# A minibinder against a putative pre-16S rRNA nuclease

The surface this binder covered on its target, a putative pre-16S rRNA nuclease from Actinomycetota, ran across a strand hairpin near the N terminus, an alanine-rich loop and the end of the C-terminal helix. The binder was a 63-residue miniprotein with three helices.

Target sequence: MKIVALDFGSARTGVAVSDATGTIARPLEVVERASSPDGLARVRAIVHEQEAERVVVGLPLTLRGEQGSQALATEEFVRALQDALEVPVESYDERFTTTLAAGAPGTAPEDARAAAHLLDSYLTRMRAR

Starting binder: PSAGERRSNAKDRAAEKHMTPAERRRVTRDVRRSFPDVVPPRELRFYVRRLYRRRREMARAAQ

In silico complex, binder last:
Amino acid sequence: MKIVALDFGSARTGVAVSDATGTIARPLEVVERASSPDGLARVRAIVHEQEAERVVVGLPLTLRGEQGSQALATEEFVRALQDALEVPVESYDERFTTTLAAGAPGTAPEDARAAAHLLDSYLTRMRAR
Amino acid sequence: PSAGERRSNAKDRAAEKHMTPAERRRVTRDVRRSFPDVVPPRELRFYVRRLYRRRREMARAAQ
């Protein structure tokens, strides 16, 4: 299963992608203003180009599990993606993100690297159950 | 690199010592198919090591 992960920010959203078996993650790119019409169109194009079967969006909850303004904006973005995409879109609690992912070599932007860490955490947890 | 990154990279290198030439060819092909835009040899090697290590871990857990 090929998976795209998004680390949403209103100005900049990091994008990462898994290999075809959902085993490893790599940074892919940054989408500017991803909730805008052009941003949503770019995310849709990425999902199609990568042949992704699922999209995962990091949900920035507080340590107590509470929604702040960023979490609410992220949930709004998830709903917009669910309307725009033909594959399942789910949120993933970023509190479970670990440091298991080594920083990949190369010059990928930090936003995309953050999305790769998020995706790696998601893939690791899916394998555990 | 963080301490967690150093440990993960060390695990990748340790697992790589068990990779046969045939396994390396298969894993490299799979990385290239999934990530065709990863061209530099150092980047390609990183993903090959990582994919092999995780495949090895999953196979050992299934025993």
């Amino acid at each position: 299963m090929k998976i795209v992960a998004l680390d949403f920010g209103s100005a900049r959203t990091g994008v990462a992608v898994s290999d075809a078996t959902g085993t490893i993650a790599r940074p892919l790119e940054v989408v500017e203003r991803a909730s805008s019409p052009d941003g949503l169109a770019r995310v849709r194009a990425i999902v199609h180009e990568q042949e992704a079967e699922r999209v995962v969006v990091g949900l920035p909850l507080t340590l107590r599990g509470e929604q702040g303004s960023q979490a609410l904006a992220t949930e709004e973005f998830v709903r917009a993606l669910q309307d725009a995409l033909e594959v399942p879109v789910e949120s993933y609690d970023e509190r479970f993100t670990t440091t298991l992912a080594a920083g990949a070599p190369g010059t990928a932007p930090e936003d995309a690297r953050a999305a790769a860490h998020l995706l790696d955490s998601y893939l690791t947890r899916m394998r555990a159950r | 690199p963080s301490a967690g990154e150093r440990r993960s990279n060390a695990k990748d290198r340790a697992a790589e010592k068990h990779m046969t030439p045939a396994e390396r060819r298969r894993v490299t092909r799979d990385v290239r198919r999934s990530f065709p835009d990863v061209v530099p040899p150092r980047e390609l090697r990183f993903y090959v090591r990582r994919l092999y290590r995780r495949r090895r871990e999953m196979a050992r857990a299934a025993q």

All structures and binding effects described here were computed with a model, not measured.

At the start, the end of binder helix 2 and the loop after it lay against the target hairpin, around S18 to R26. Helix 1 met the target loop that begins at L100, while helix 3 spanned loop and hairpin and reached target R127. Each trial altered the working design, meaning the best design up to that point, and was judged against it.

## Across the hairpin and the alanine-rich loop

The first trial, L51N, changed a helix 3 leucine that rested on target T23 and I24. Set against the working design, the variant was predicted to be a far weaker binder. The asparagine kept only I24, and binder R54 lost its hydrogen bond to the T23 backbone. A polar amide probably covers this partly nonpolar patch poorly.

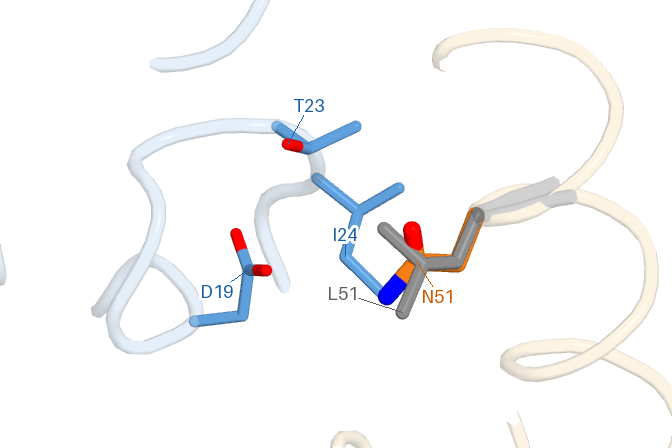
L51N is shown with target D19, T23 and I24, the old side chain in gray, the new in orange and target residues in blue. Only one of the repeated predictions is pictured each time, with dashes for its possible hydrogen bonds; the text goes by what most predictions agree on, which may be fewer bonds.

E5R reversed the charge of a helix 1 residue that touched target A102 and G103 and hydrogen-bonded to the G103 backbone. The mutant was expected to bind much as the working design did, and was not kept. Arginine retained only the A102 contact, which suggests that the bond to G103 contributed little.

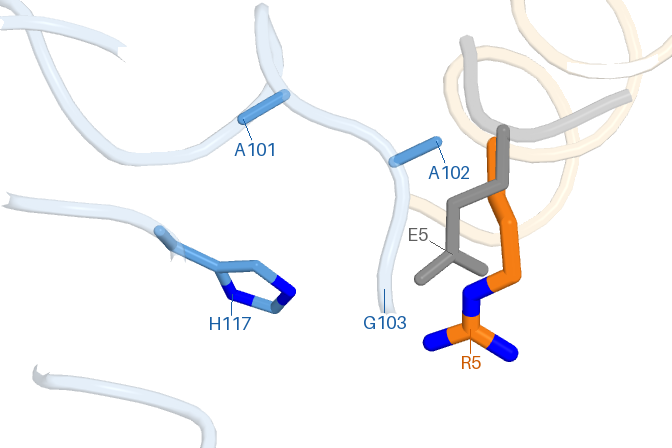
E5R is shown beside target A101, A102, G103 and H117.

R42P replaced an arginine early in helix 3 that only grazed target P105. It yielded a much looser binder in the prediction. Proline settled against P105, but binder S34 lost its hydrogen bond to target A20, and binder V38 left target R26. Proline's constrained backbone may have shifted the preceding loop on the hairpin.

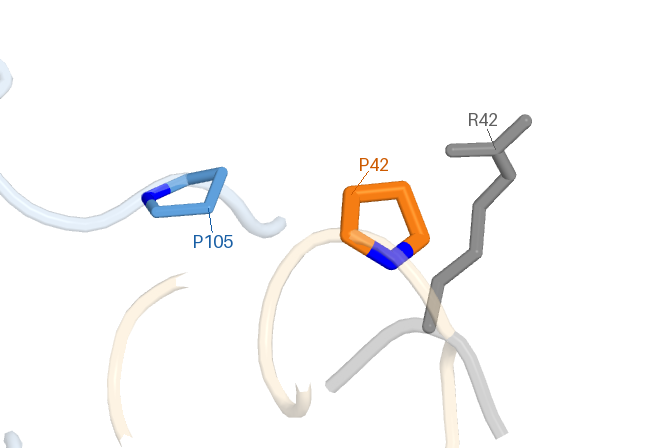
R42P is shown next to target P105.

F35Q changed the binder loop phenylalanine that lay among target S18, D19, I24 and R26. Next to the working design, the variant was predicted to bind far worse. It could not be placed reliably on the target, so its contacts are unknown, but a flexible amide is presumably a poor substitute for a broad aromatic face.

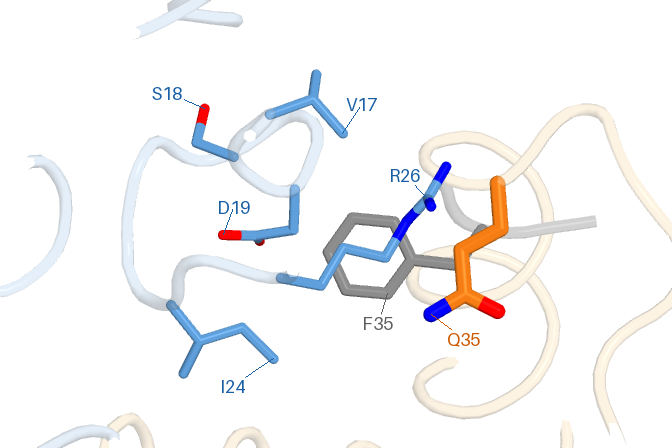
F35Q is shown among target V17, S18, D19, I24 and R26.

N9D put a negative charge on helix 1, where asparagine had just brushed target A102. The change was predicted to leave affinity about the same and was not carried forward. Aspartate made no lasting contact, and binder E5 lost its A102 contact and its bond to G103, so these interactions seem to have been dispensable.

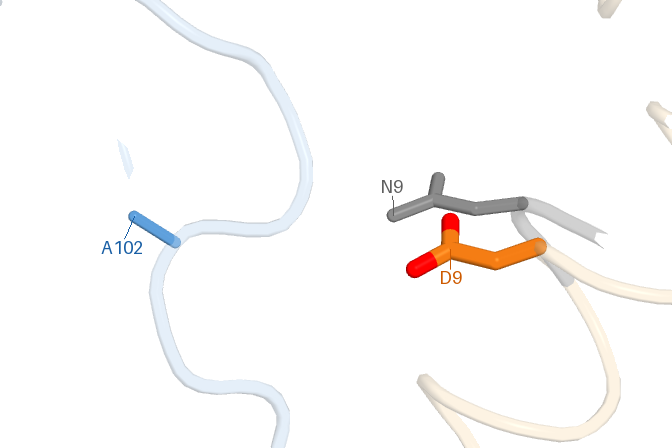
N9D is shown near target A102.

## The C-terminal end of helix 3

R54I replaced an arginine that lay against target T23, hydrogen-bonded to its backbone and formed a salt bridge with target D120, while sitting close to the like charge of target R127. With isoleucine in the sequence, predicted affinity was higher, and this became the working design. I54 touched both T23 and R127. The arginine's polar bonds were gone, as was the bond from binder E5 to G103, so relief of charge repulsion together with nonpolar packing probably outweighed them.

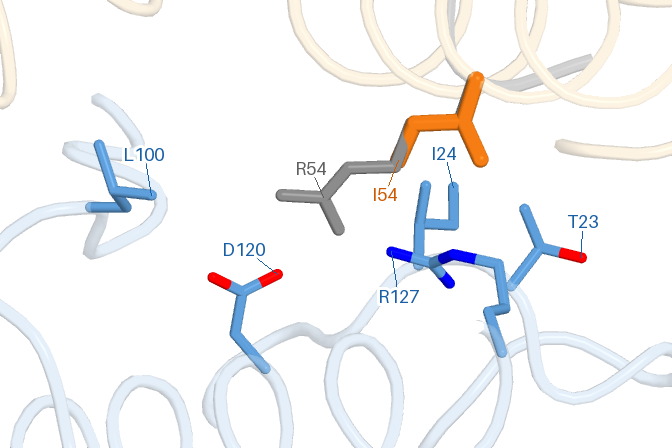
R54I is shown with target T23, I24, L100, D120 and R127.

R60L altered a residue near the binder's C terminus that had no persistent contact with the target. The variant was modelled as roughly equivalent to the working design and was set aside. Leucine did not engage the target either, as one would expect outside the interface.

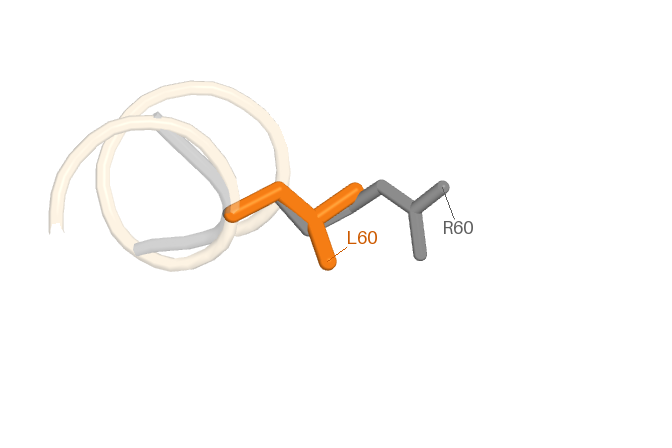
R60L is shown with no target residue near enough to draw.

I54L exchanged the new isoleucine, which touched target T23 and R127, for its isomer. The mutant was expected to bind about as avidly as the working design, and isoleucine stayed. Leucine held T23 but not R127, suggesting that an uncharged, hydrophobic side chain mattered more here than its branching or direct contact with R127.

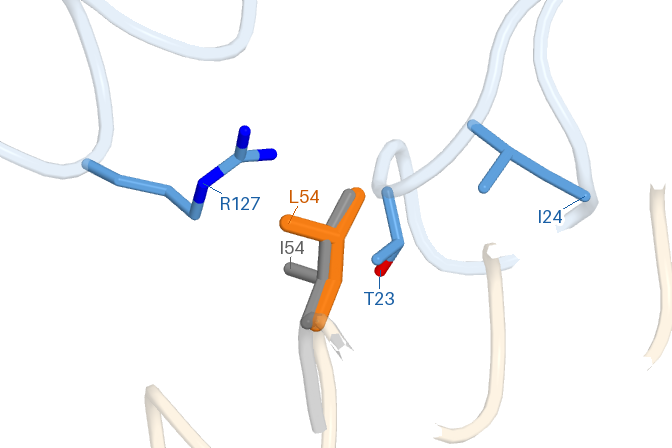
I54L is shown beside target T23, I24 and R127.

## Helix 1 and the contacts at the hairpin

N9R lengthened the helix 1 side chain that had only skimmed target A102. It yielded a tighter predicted binder and joined R54I in the working design. Arginine lay firmly against A102, and its binder neighbours gained contacts too: E5 formed a backbone-to-backbone hydrogen bond with target L100, while S8 met A101 and bonded to the A102 backbone. The longer side chain may have helped seat the whole helix on the loop. No salt bridge appeared, so the contacts give no evidence for a charge effect.

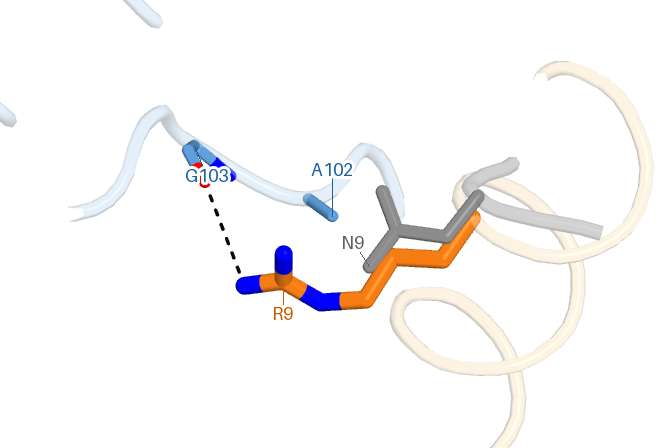
N9R is shown with target A102 and G103.

F35S put a small hydroxyl side chain in place of the ring that contacted target S18, D19, I24 and R26. In the model, the variant bound far worse than the working design. No dependable bound arrangement emerged, and serine is probably too short and polar to bridge the hairpin's two strands.

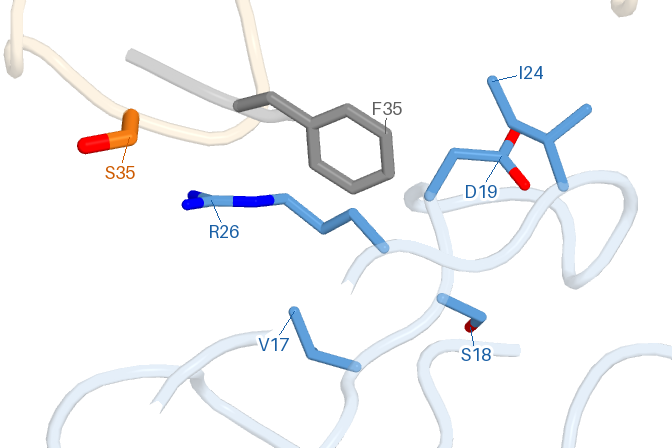
F35S, laid onto the earlier design's pose, is shown with target V17, S18, D19, I24 and R26.

S34L enlarged the serine at the end of helix 2, which touched target D19, hydrogen-bonded to the A20 backbone and used its own backbone to bond with target K2. The change was predicted to reduce affinity sharply. Leucine kept D19 but neither bond, and binder E5 and S8 lost their hydrogen bonds to the alanine-rich loop. The hairpin turn seems to need a small polar partner, and extra bulk may have displaced the binder.

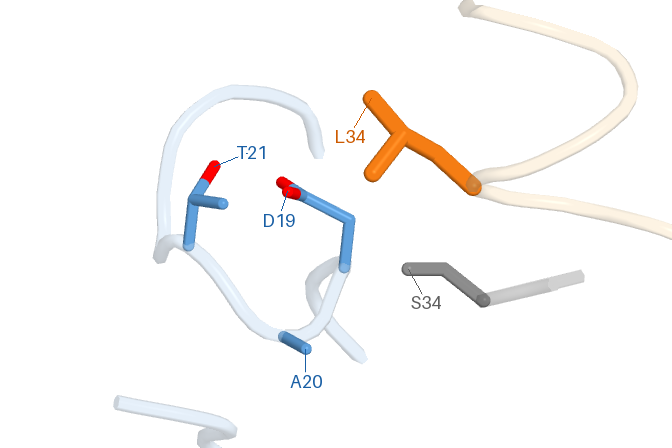
S34L is shown against target D19, A20 and T21.

## Along the face of helix 3

I54T made the side chain facing target T23 and R127 smaller and more polar. Once threonine was in place, computed affinity was lower. It touched only T23, and target A102 lost its hydrogen bonds from binder S8 and R50 and its contact with binder F46. Since leucine had given up R127 without penalty, reduced hydrophobic bulk is the likelier cause.

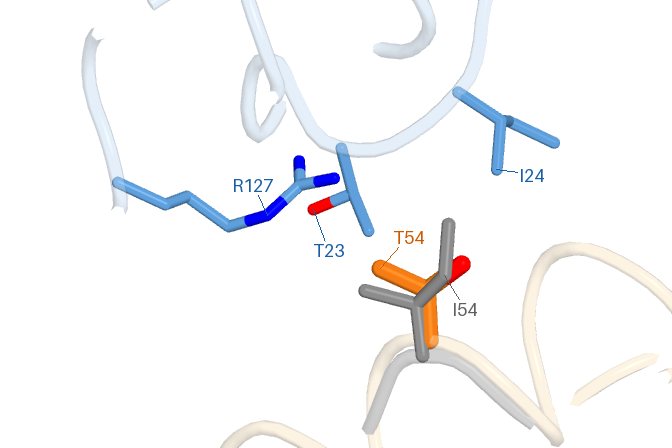
I54T is shown with target T23, I24 and R127.

R50T shortened an arginine that linked two parts of the site in the working design, leaning on target I24 and hydrogen-bonding to the A102 backbone. The variant was a much weaker binder by prediction. Threonine kept I24 but lost the bond, and binder E5 and S8 lost their bonds to the same loop, although binder R42 gained contact with P105. Threonine probably lacked the reach to tie hairpin and loop together.

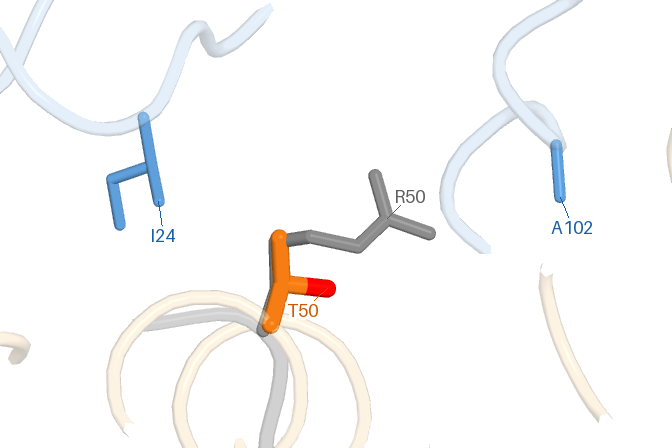
R50T is shown with target I24 and A102.

E43N removed the charge from a helix 3 residue resting against target P105. The mutant was expected to bind less avidly than the working design. Asparagine still met P105, so the local contacts do not explain the drop. Farther off, binder E5 lost its bond to L100 and S8 its hold on A101 and the A102 backbone, hinting at a changed fit along the loop.

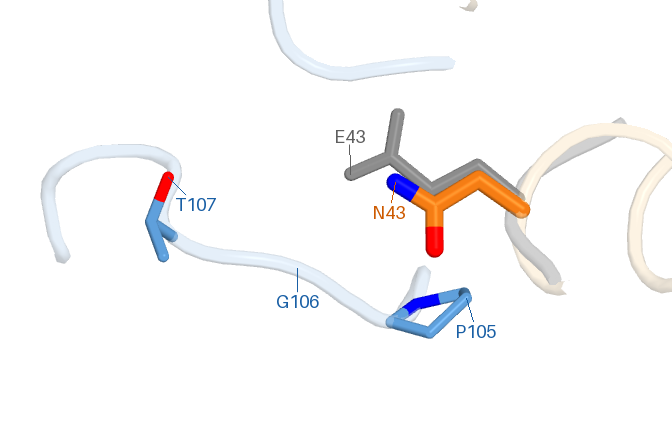
E43N is shown near target P105, G106 and T107.

## The binder loop and its flanking helices

V39T introduced a hydroxyl at a binder loop position with no stable target contact. It yielded a binder predicted to be about equal to the working design, and valine was retained. Threonine also stayed clear of the target, and its similar shape probably left the loop undisturbed.

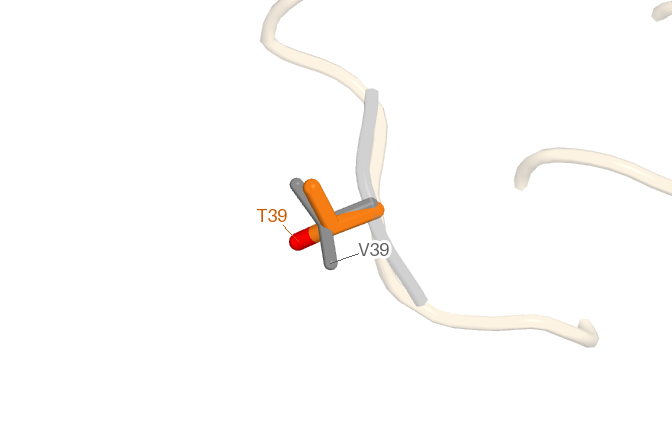
V39T is shown with no target residue within drawing distance.

F35L substituted an aliphatic side chain for the ring lying on target S18, D19, I24 and R26. Beside the working design, the variant was computed to bind far worse. Leucine reached only R26, and binder S8 came away from target A101 and A102. Taken with glutamine and serine, this suggests that the site needs the ring's size and flatness as well as its hydrophobicity.

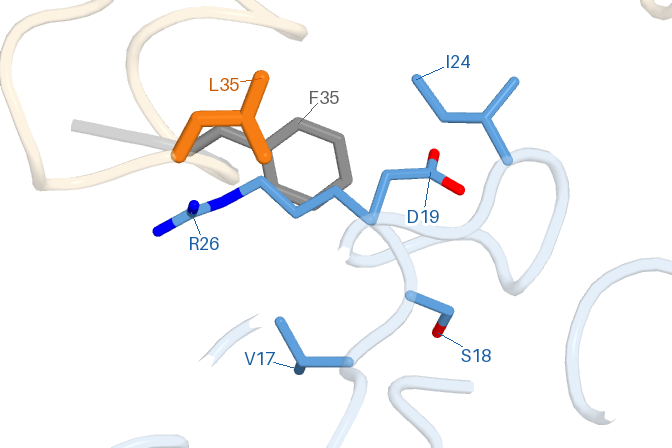
F35L is shown among target V17, S18, D19, I24 and R26.

R50L placed a nonpolar residue where arginine touched target I24 and bonded to the A102 backbone. The change was predicted to reduce affinity greatly. The model found no trustworthy placement, leaving no contacts to inspect. Leucine, like threonine, cannot donate a hydrogen bond at arginine's distance, which may account for both results.

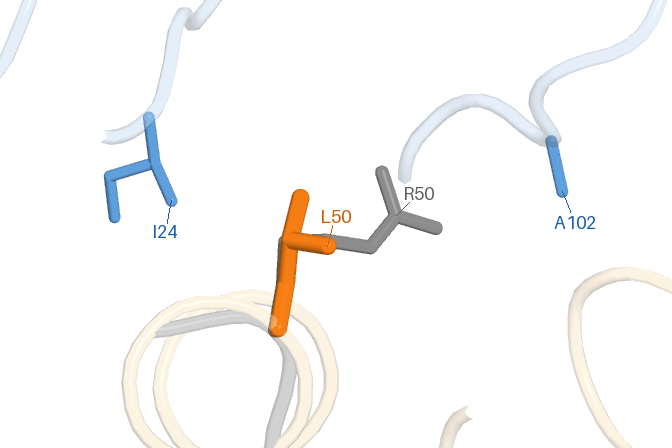
R50L, laid onto the earlier design's pose, is shown with target I24 and A102.

E43I swapped the glutamate against target P105 for a branched hydrophobic residue. With this change, expected affinity was far lower. Isoleucine touched P105 and G106, and new hydrogen bonds joined binder E5, S34 and Y47 to target G103, R26 and A25, respectively. Yet the same helix 1 contacts vanished as with asparagine. Glutamate may help maintain the binder's overall seating, though the contacts do not show how.

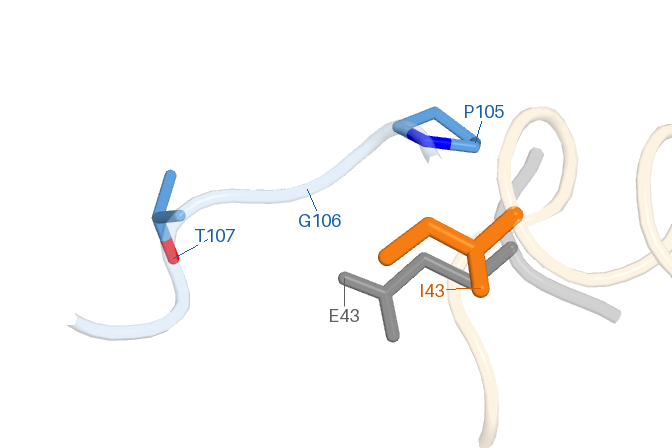
E43I is shown beside target P105, G106 and T107.

S34M put a long, flexible side chain in place of the serine that touched target D19 and bonded with K2 and A20. Against the working design, the variant was modelled as a far weaker binder. Methionine contacted D19 and I24 but made neither bond, and helix 1 loosened as it had with S34L. Added nonpolar contact apparently could not replace serine's close polar fit.

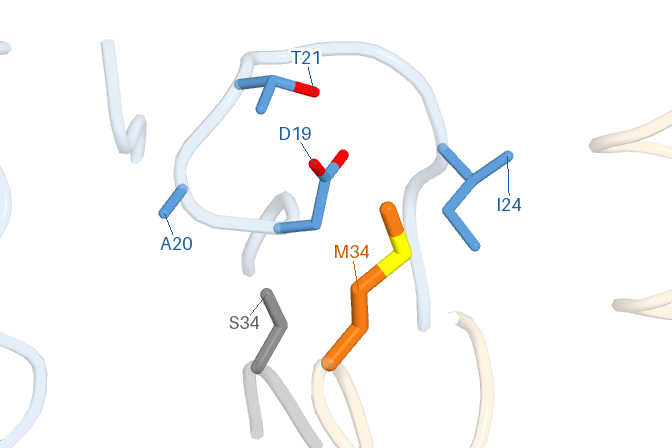
S34M is shown with target D19, A20, T21 and I24.

## The interface as a whole

The best design was N9R+R54I. It was predicted to bind far better than the starting binder, and its interface was modelled with confidence.

Final binder: PSAGERRSRAKDRAAEKHMTPAERRRVTRDVRRSFPDVVPPRELRFYVRRLYRIRREMARAAQ

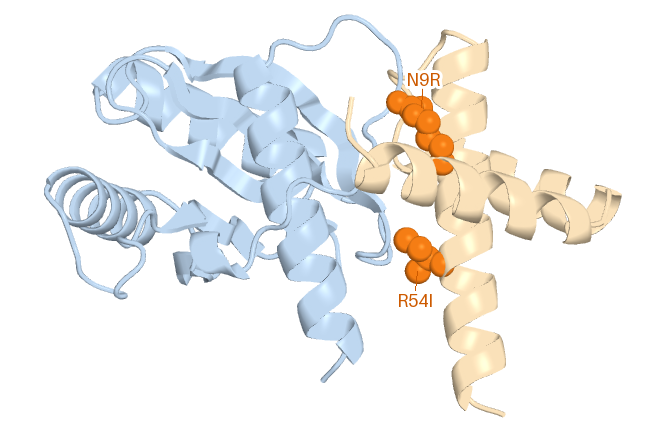
The final complex is shown with the target in pale blue, the binder in pale orange and the N9R and R54I side chains as orange spheres.

At the target hairpin, the predictions favor a binder with a small hydrogen-bonding serine at position 34, an aromatic ring at 35 and a nonpolar leucine at 51. At 54, beside target T23 and R127, they prefer isoleucine or leucine to arginine or threonine. At the alanine-rich loop, where the hydrogen bonds went to the target backbone, they favor long arginines at binder positions 9 and 50 and glutamate at 43. Binder F46, Y47 and M58 also lined the interface but were never varied, while positions 5, 39 and 60 tolerated the changes tried.

The predictions argue against bulk at 34, losing the ring at 35, proline at 42, replacing the glutamate at 43, shorter side chains at 50 and small polar ones at 51 or 54. They favor a binder that holds hairpin and loop at once, since new contacts in one place repeatedly failed to compensate when hydrogen bonds to either were lost.